Engineer: The target is a DUF3310 domain-containing protein from Bifidobacterium, and the binder is a nanobody.
Target sequence: MNKHWVNDPINSPDHYTRSHPGMECIDLTVDTSFCMGNAIKYLWRYHSKGRPVEDLEKARWYLCRCIERGERIAWTRQQRDMLSRLIGQAETVVDCPEYRVWRGIALGDLDSALYDLDQLIEQEENQ
Starting binder: QVQLVESGGGLVQAGGSLRLSCAASGISDSIEEMGWYRQAPGKERELVAGILVDIDMGYYADSVKGRFTISRDNAKNTVYLQMNSLKPEDTAVYYCAADLRRFSSKYYWGQGTQVTVSS

The two are predicted to dock like this:
């Protein structure tokens, strides 16, 4: 577990990462495939549900389905703007797995996203 | 050997502007991502802005969005950071970083350039 992030200030990292001001998850997922939409949903909310590893594993399951189906993703300009914000919000220190997962999704490089999601799951399991 | 050379740092008054440059050399492969990080005394190095080369997509930390703009010169493997409306809290050493291949997790770092914003 990374002890230095535990609730030091009133504006803790958890509050910062759970809040996506001006953005709703549905706005990113509405025109995606069922599997990609669910992967994004679970990745979006894992901070806020009390079972982060379970949510990340659900995201992983759906991401694997996207890869198996050979999904290619074309993001609209609005979705690219949202992904840009998600990447910027996730990167609080260098080499954070969460920002790399969003980066892979934005690039349409789902194999890279899956690799980094496994790193994020491991991080959450070890706290 | 990959080398990143930053320039453009300095002292500026609050509300002012600076433009940072980072030139990459010694590269035999494609650059996947370039970006800027900063470190203030007693703090960890943090993201400022980055650009995903393949899709030409910039991204920013919330603290600088709307004030800073990242851009890239493809012909020279050079990335720029235009910093407008500077605040004292932007004072830090700014580091350029590059990531060359998707399956390489190795970041290359510049030596840093000091940006100081006075009140």
């Amino acid at each position: 577990m990374n002890k230095h992030w535990v609730n030091d200030p009133i504006n803790s990292p958890d509050h910062y990462t759970r809040s996506h001001p001006g953005m709703e998850c549905i706005d990113l997922t509405v025109d995606t495939s069922f599997c990609m939409g669910n992967a994004i949903k679970y990745l979006w909310r894992y901070h806020s549900k009390g079972r982060p590893v379970e949510d990340l594993e659900k995201a992983r399951w759906y991401l694997c389905r996207c890869i198996e189906r050979g999904e290619r993703i074309a993001w609209t300009r609005q979705q690219r703007d949202m992904l840009s914000r998600l990447i910027g919000q996730a990167e609080t220190v260098v080499d954070c797995p969460e920002y790399r997962v969003w980066r892979g999704i934005a690039l349409g490089d789902l194999d890279s996203a899956l690799y980094d999601l496994d790193q994020l799951i491991e991080q959450e399991e070890n706290q | 050997q990959v080398q990143l050379v930053e320039s453009g740092g300095g002292l500026v008054q609050a509300g002012g502007s600076l433009r940072l440059s980072c030139a990459a050399s010694g590269i035999s492969d494609s650059i996947e991502e370039m970006g800027w990080y900063r470190q203030a005394p007693g703090k960890e190095r943090e993201l400022v802005a980055g650009i995903l080369v393949d899709i030409d997509m910039g991204y920013y930390a919330d603290s600088v969005k709307g004030r800073f703009t990242i851009s890239r010169d493809n012909a020279k493997n050079t990335v720029y950071l235009q910093m407008n409306s500077l605040k004292p809290e932007d004072t830090a050493v700014y580091y350029c970083a590059a990531d060359l291949r998707r399956f390489s997790s190795k970041y290359y770092w510049g030596q840093g350039t000091q940006v100081t914003v006075s009140s």
Every verdict and every structure discussed here is a model's prediction; none comes from an experiment.

Engineer: Start with D99E, numbering straight along the chain. D99 sits in the binder's CDR3 and forms a salt bridge with the target's R103. Is the replacement predicted to make the binder less effective at binding the target?

Analyst: Yes, less effective, by the prediction. The starting binder stays the running best. The model gives E99 no dependable position, so the contacts don't settle why. The charge is unchanged, so the likelier problem is size: a longer acid in a spot where the binder's E33 also reaches R103.

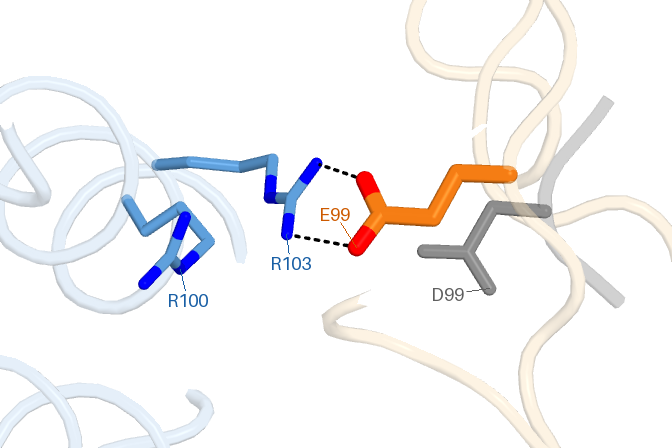
D99E close up, with the old side chain in gray, the new one in orange and the target's R100 and R103 in blue. Only one of the repeated predictions is pictured each time, with dashes for its possible hydrogen bonds; a bond that most other predictions lack is treated as absent in the text.

Engineer: Now I55S/Y59H, both in CDR2. I55 bonds to the target's R80 through its backbone and rests its side chain on L107, while Y59 lies against S84 and I87. Does the pair weaken or strengthen the predicted grip?

Analyst: It weakens it, so the running best is unchanged. Neither new side chain is placed with confidence. Serine is small and polar where isoleucine covers L107, which probably costs greasy contact, but the two replacements can't be judged separately.

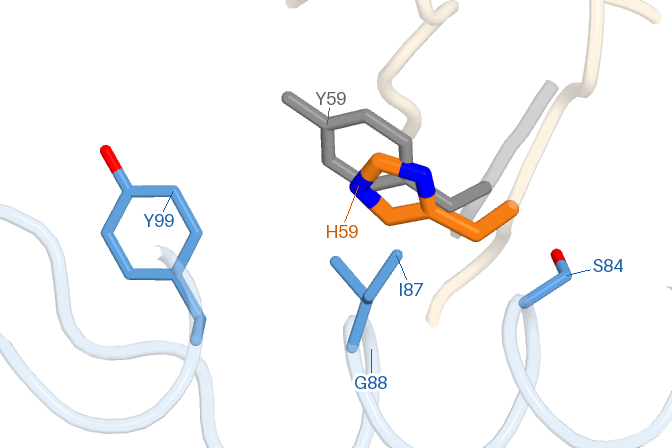
Y59H close up, with the target's S84, I87, G88 and Y99.

Engineer: Consider L52H/D99H/F103L. L52, in CDR2, packs against R103 and L107. D99 has its salt bridge with R103, and F103, in CDR3, only grazes S112. Is binding predicted to rise, fall or hold steady?

Analyst: It is predicted to fall, and the design is set aside. The model offers no reliable view of the three new side chains. A plausible reason is that histidine at 99 gives up the full negative charge facing R103, though the other two replacements may contribute.

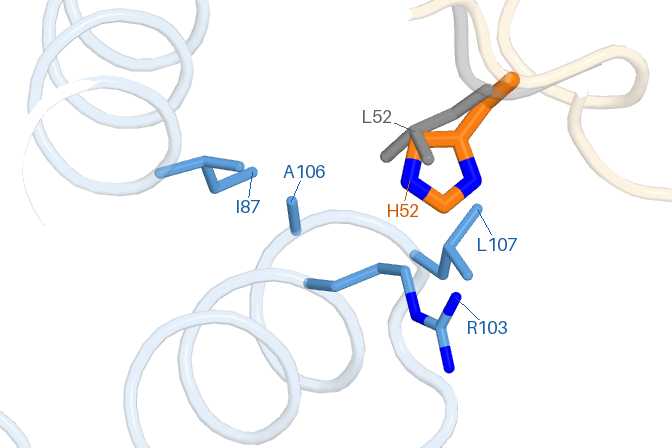
L52H close up, the variant laid onto the earlier design's pose, with the target's I87, R103, A106 and L107.

Engineer: Take I55K/D56Q/Y59I, all in CDR2. I55 and Y59 have the contacts already described, and D56 comes only marginally close to R80. Would this binder be expected to hold the target more firmly?

Analyst: No, less firmly, according to the model. The running best remains the starting binder. No trustworthy placement exists for the new residues. Lysine brings a positive charge to a spot that touches greasy L107 and lies near positive R80, which may be unfavorable, but the blame can't be divided among the three.

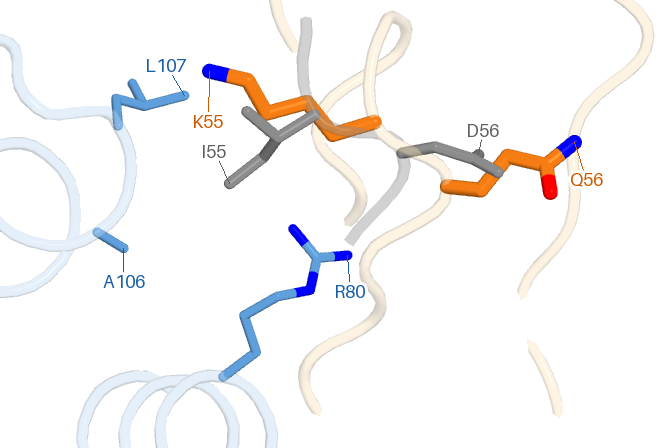
I55K and D56Q close up, the variant laid onto the earlier design's pose, with the target's R80, A106 and L107.

Engineer: What about I55V/Y107E? I55 is as before, and Y107, in CDR3, hydrogen-bonds to the target's Y99. Is this an improvement or a liability?

Analyst: A liability, as predicted, and it isn't carried forward. Again the new contacts can't be read with confidence. Valine is a mild change, only slightly smaller than isoleucine. Glutamate adds a negative charge in a neighborhood where the target has its own acids, E91 and D95, so repulsion is a reasonable guess.

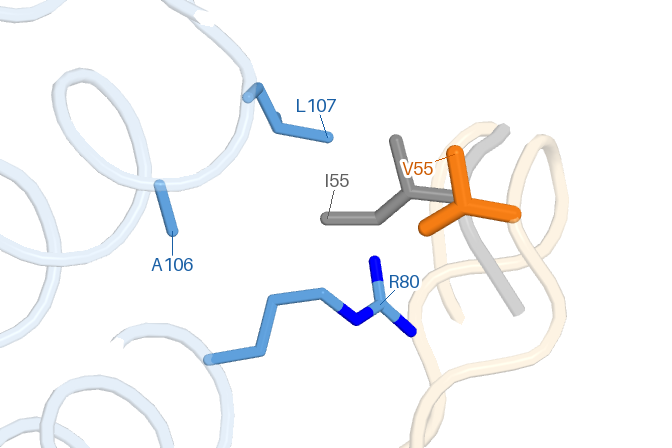
I55V close up, the variant laid onto the earlier design's pose, with the target's R80, A106 and L107.

Engineer: Next, L52F/I55V/F103W. L52 packs on R103 and L107, I55 on L107, and F103 sits at the fringe near S112. Does this render the binder less effective, by prediction?

Analyst: Yes, less effective. The running best stands. The modelled positions of the new side chains are too uncertain to interpret. Phenylalanine is bulkier than leucine and may fit poorly at 52, but three replacements came together and none can be singled out.

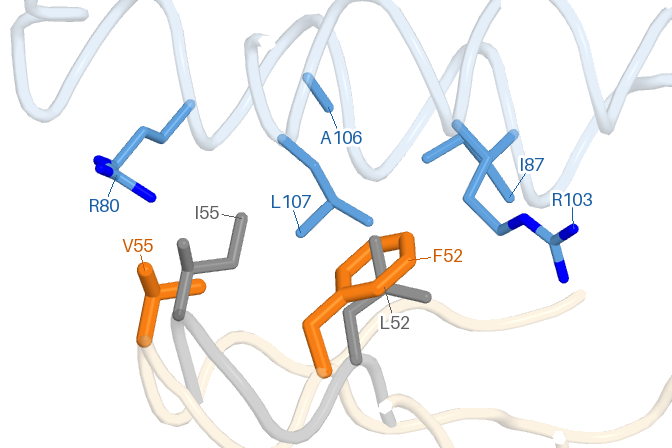
L52F and I55V close up, with the target's R80, I87, R103, A106 and L107.

Engineer: Now a single replacement, R102G. R102, in CDR3, packs on the target's D109 and forms a salt bridge with it. Is the predicted grip weaker or stronger?

Analyst: Weaker, so R102 stays. The variant's pose is uncertain, but glycine has no side chain with which to make that salt bridge. Losing the charge pair is the simplest explanation.

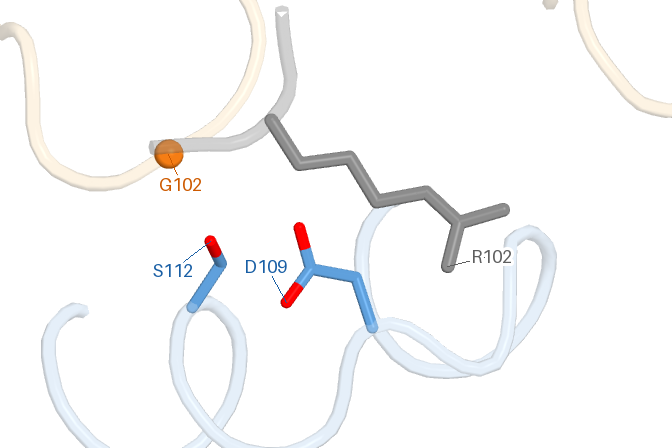
R102G close up, with the target's D109 and S112.

Engineer: Consider G58E. G58 is in CDR2, and its backbone hydrogen-bonds to the target's S84. Does the replacement raise, lower or preserve predicted binding?

Analyst: It raises it, and G58E becomes part of the running best. E58 itself does little that is visible: the backbone bond disappears, and the residue is left at the margin of S84. Elsewhere, L47 now packs on G88 and M57 on A106, while R102 stops packing on D109. Those small shifts may help, but the contacts don't really account for the gain.

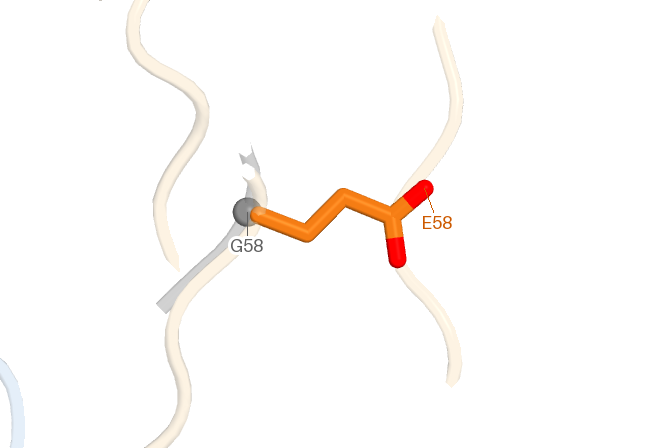
G58E close up, with no target residue near enough to be drawn.

Engineer: On that background, E33S/D99E. E33, in CDR1, packs on and hydrogen-bonds to the target's Y99 and pairs with R103, which D99 also pairs with. Would the binder be expected to hold on more firmly?

Analyst: Yes, far more firmly, in the model's estimate. Both replacements are carried forward. S33 now only skirts Y99. E99 keeps the salt bridge with R103 and adds packing and a hydrogen bond to Y99, despite sitting near the like-charged D95. E32 also packs on R103, and Y107 trades its bond to Y99 for one to E91. D99E was predicted to hurt on the starting binder, so a likely reading is that the smaller, neutral serine makes room for the longer acid. E33S has not been tried alone, though, and the background differs.

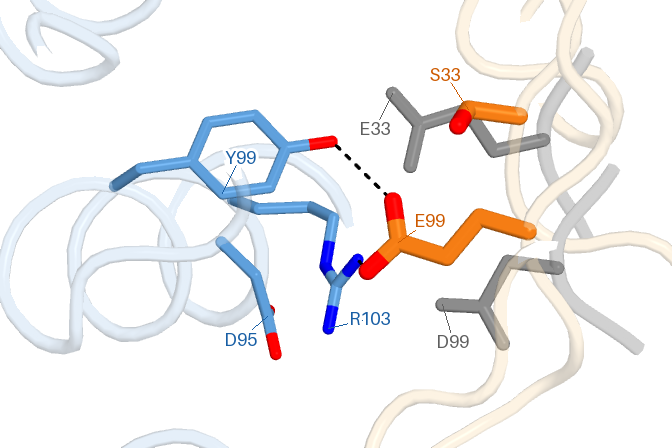
D99E and E33S close up, with the target's D95, Y99 and R103.

Engineer: Try S105T. S105, in CDR3, hydrogen-bonds to the target's D95. Improvement or liability?

Analyst: Neither; it is predicted to be neutral, and the running best keeps S105. T105 loses the bond to D95 and ends up just within range of R100, and E32 no longer packs on L107. Threonine is a close relative of serine with one extra methyl, so a small net effect is unsurprising.

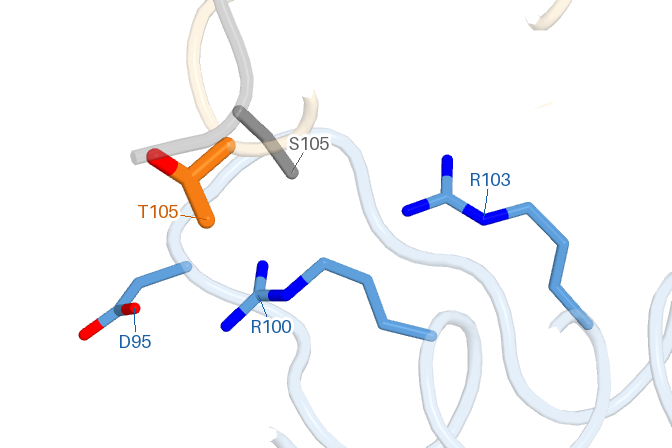
S105T close up, with the target's D95, R100 and R103.

Engineer: Then E58T/S105K/Y107N. E58 sits at the margin of S84, S105 bonds to D95, and Y107 bonds to E91 while packing on V94 and D95. Is the binder predicted to be less effective?

Analyst: Yes, less effective, and none of the three is kept. T58 regains a backbone bond to S84, and K105 hovers near R100, S112 and D116. N107 merely grazes V94. Asparagine is smaller than tyrosine and has no aromatic ring, which probably explains the lost packing there, but the overall drop belongs to the trio.

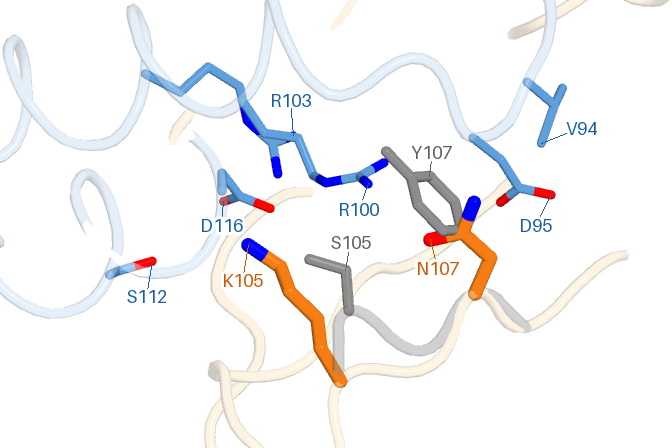
S105K and Y107N close up, the old binder laid onto the new pose, with the target's V94, D95, R100, R103, S112 and D116.

Engineer: How about L52M/R101K? L52 packs on R103 and L107, and R101, in CDR3, has no lasting contact with the target. Does this weaken or strengthen the predicted grip?

Analyst: It weakens it, and by a wide margin; the running best is untouched. M52 still packs on R103 and L107, and K101 is as idle as R101 was. The visible losses are elsewhere: E32 leaves R103, L47 leaves G88, and Y107 drops its bond to E91. The contacts at the two replaced positions don't explain so large a fall.

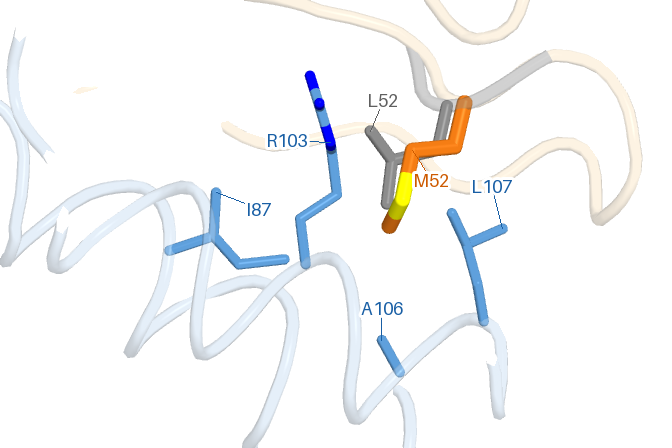
L52M close up, with the target's I87, R103, A106 and L107.

Engineer: Consider L52I/R102F/Y107N. L52 and Y107 have the contacts already given, and in the running best R102 has no stable contact. Is binding predicted to rise, fall or hold?

Analyst: It falls, in the prediction, so the design is dropped. I52 keeps the packing on R103 and L107, and F102 finds no partner. N107 gives up the bond to E91 and is left only near D95. The shorter side chain at 107 is a likely contributor, though not an isolated one.

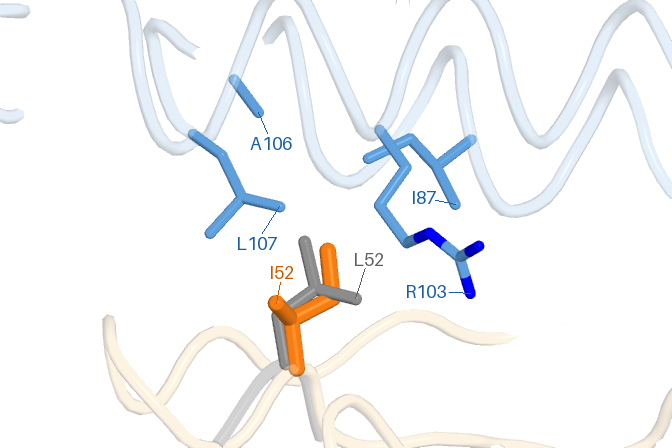
L52I close up, with the target's I87, R103, A106 and L107.

Engineer: Now R101K/S105T/Y107R, all in CDR3. R101 touches nothing steadily, S105 bonds to D95, and Y107 bonds to E91 and packs on V94 and D95. Would the binder be expected to hold more firmly?

Analyst: Yes, more firmly, by the model's reckoning, and all three are carried forward. R107 forms a salt bridge with E91, T105 packs on R100 and Y115, and K101 still has no lasting contact. There are costs: E32 now lies near the like-charged D109, and R45 no longer packs on V94. Opposite charges at 107 and E91 are the likeliest source of the gain, but Y107R has not been tested alone.

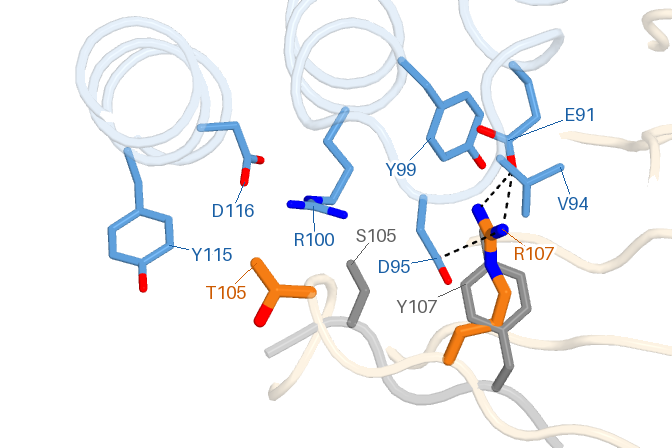
Y107R and S105T close up, with the target's E91, V94, D95, Y99, R100, Y115 and D116.

Engineer: And S33N/L52W? S33 lies at the edge of Y99 and R103, and L52 packs on R103 and L107. Improvement or liability?

Analyst: A liability, and a large one, as predicted. The running best is kept. The new side chains have no dependable placement. Tryptophan is much bulkier than leucine and may not fit against R103 and L107, but asparagine at 33 could share the blame.

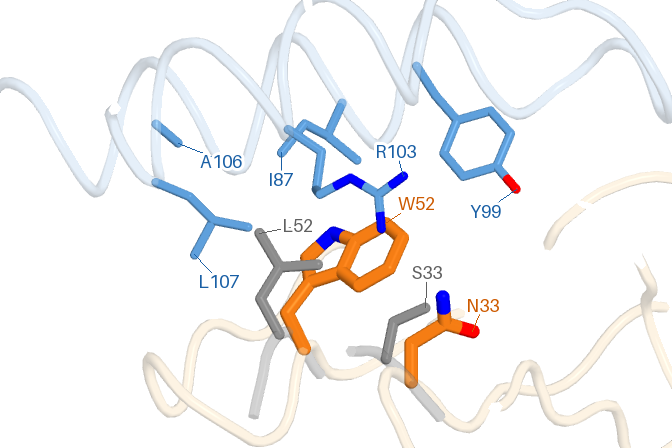
L52W and S33N close up, with the target's I87, Y99, R103, A106 and L107.

Engineer: Which design stands as the overall best?

Analyst: The one carrying E33S, G58E, D99E, R101K, S105T and Y107R, predicted to bind far better than the starting binder.
Best design: QVQLVESGGGLVQAGGSLRLSCAASGISDSIESMGWYRQAPGKERELVAGILVDIDMEYYADSVKGRFTISRDNAKNTVYLQMNSLKPEDTAVYYCAAELKRFSTKRYWGQGTQVTVSS

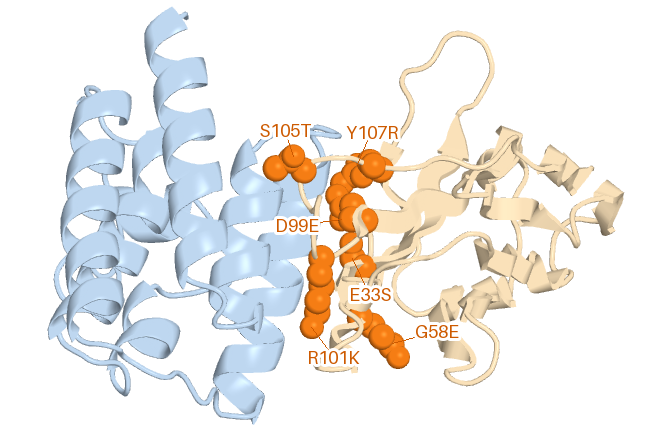
The whole complex, target in pale blue and binder in pale orange, with the side chains that differ from the start shown as orange spheres.

Engineer: So what does this target want from a binder?

Analyst: The predictions favor a greasy CDR2 patch flanked by well-placed charges. At 52, leucine packs on R103 and L107; histidine, phenylalanine, methionine, isoleucine and tryptophan all appeared in weaker designs, though always with other replacements. At 55, isoleucine covers A106 and L107, and serine, lysine and valine came with losses, again in company. At 59, tyrosine lies against S84, I87, G88 and Y99; histidine and isoleucine fared no better there, with the same caveat.

In CDR3, position 99 wants an acid for R103, and glutamate looks best when 33 is a small serine. Position 107 favors a positive side chain facing E91; glutamate and asparagine there belonged to weaker designs. Threonine at 105 is neutral alone and acceptable beside R107. Glutamate at 58 helps by itself, for reasons the contacts leave open.

What to avoid, then, is polar or oversized side chains at 52, polar or charged ones at 55, and negative charge at 107. It also pays to judge 33 and 99 as a pair, since the same glutamate at 99 is predicted to hurt in one setting and to belong to a large gain in another.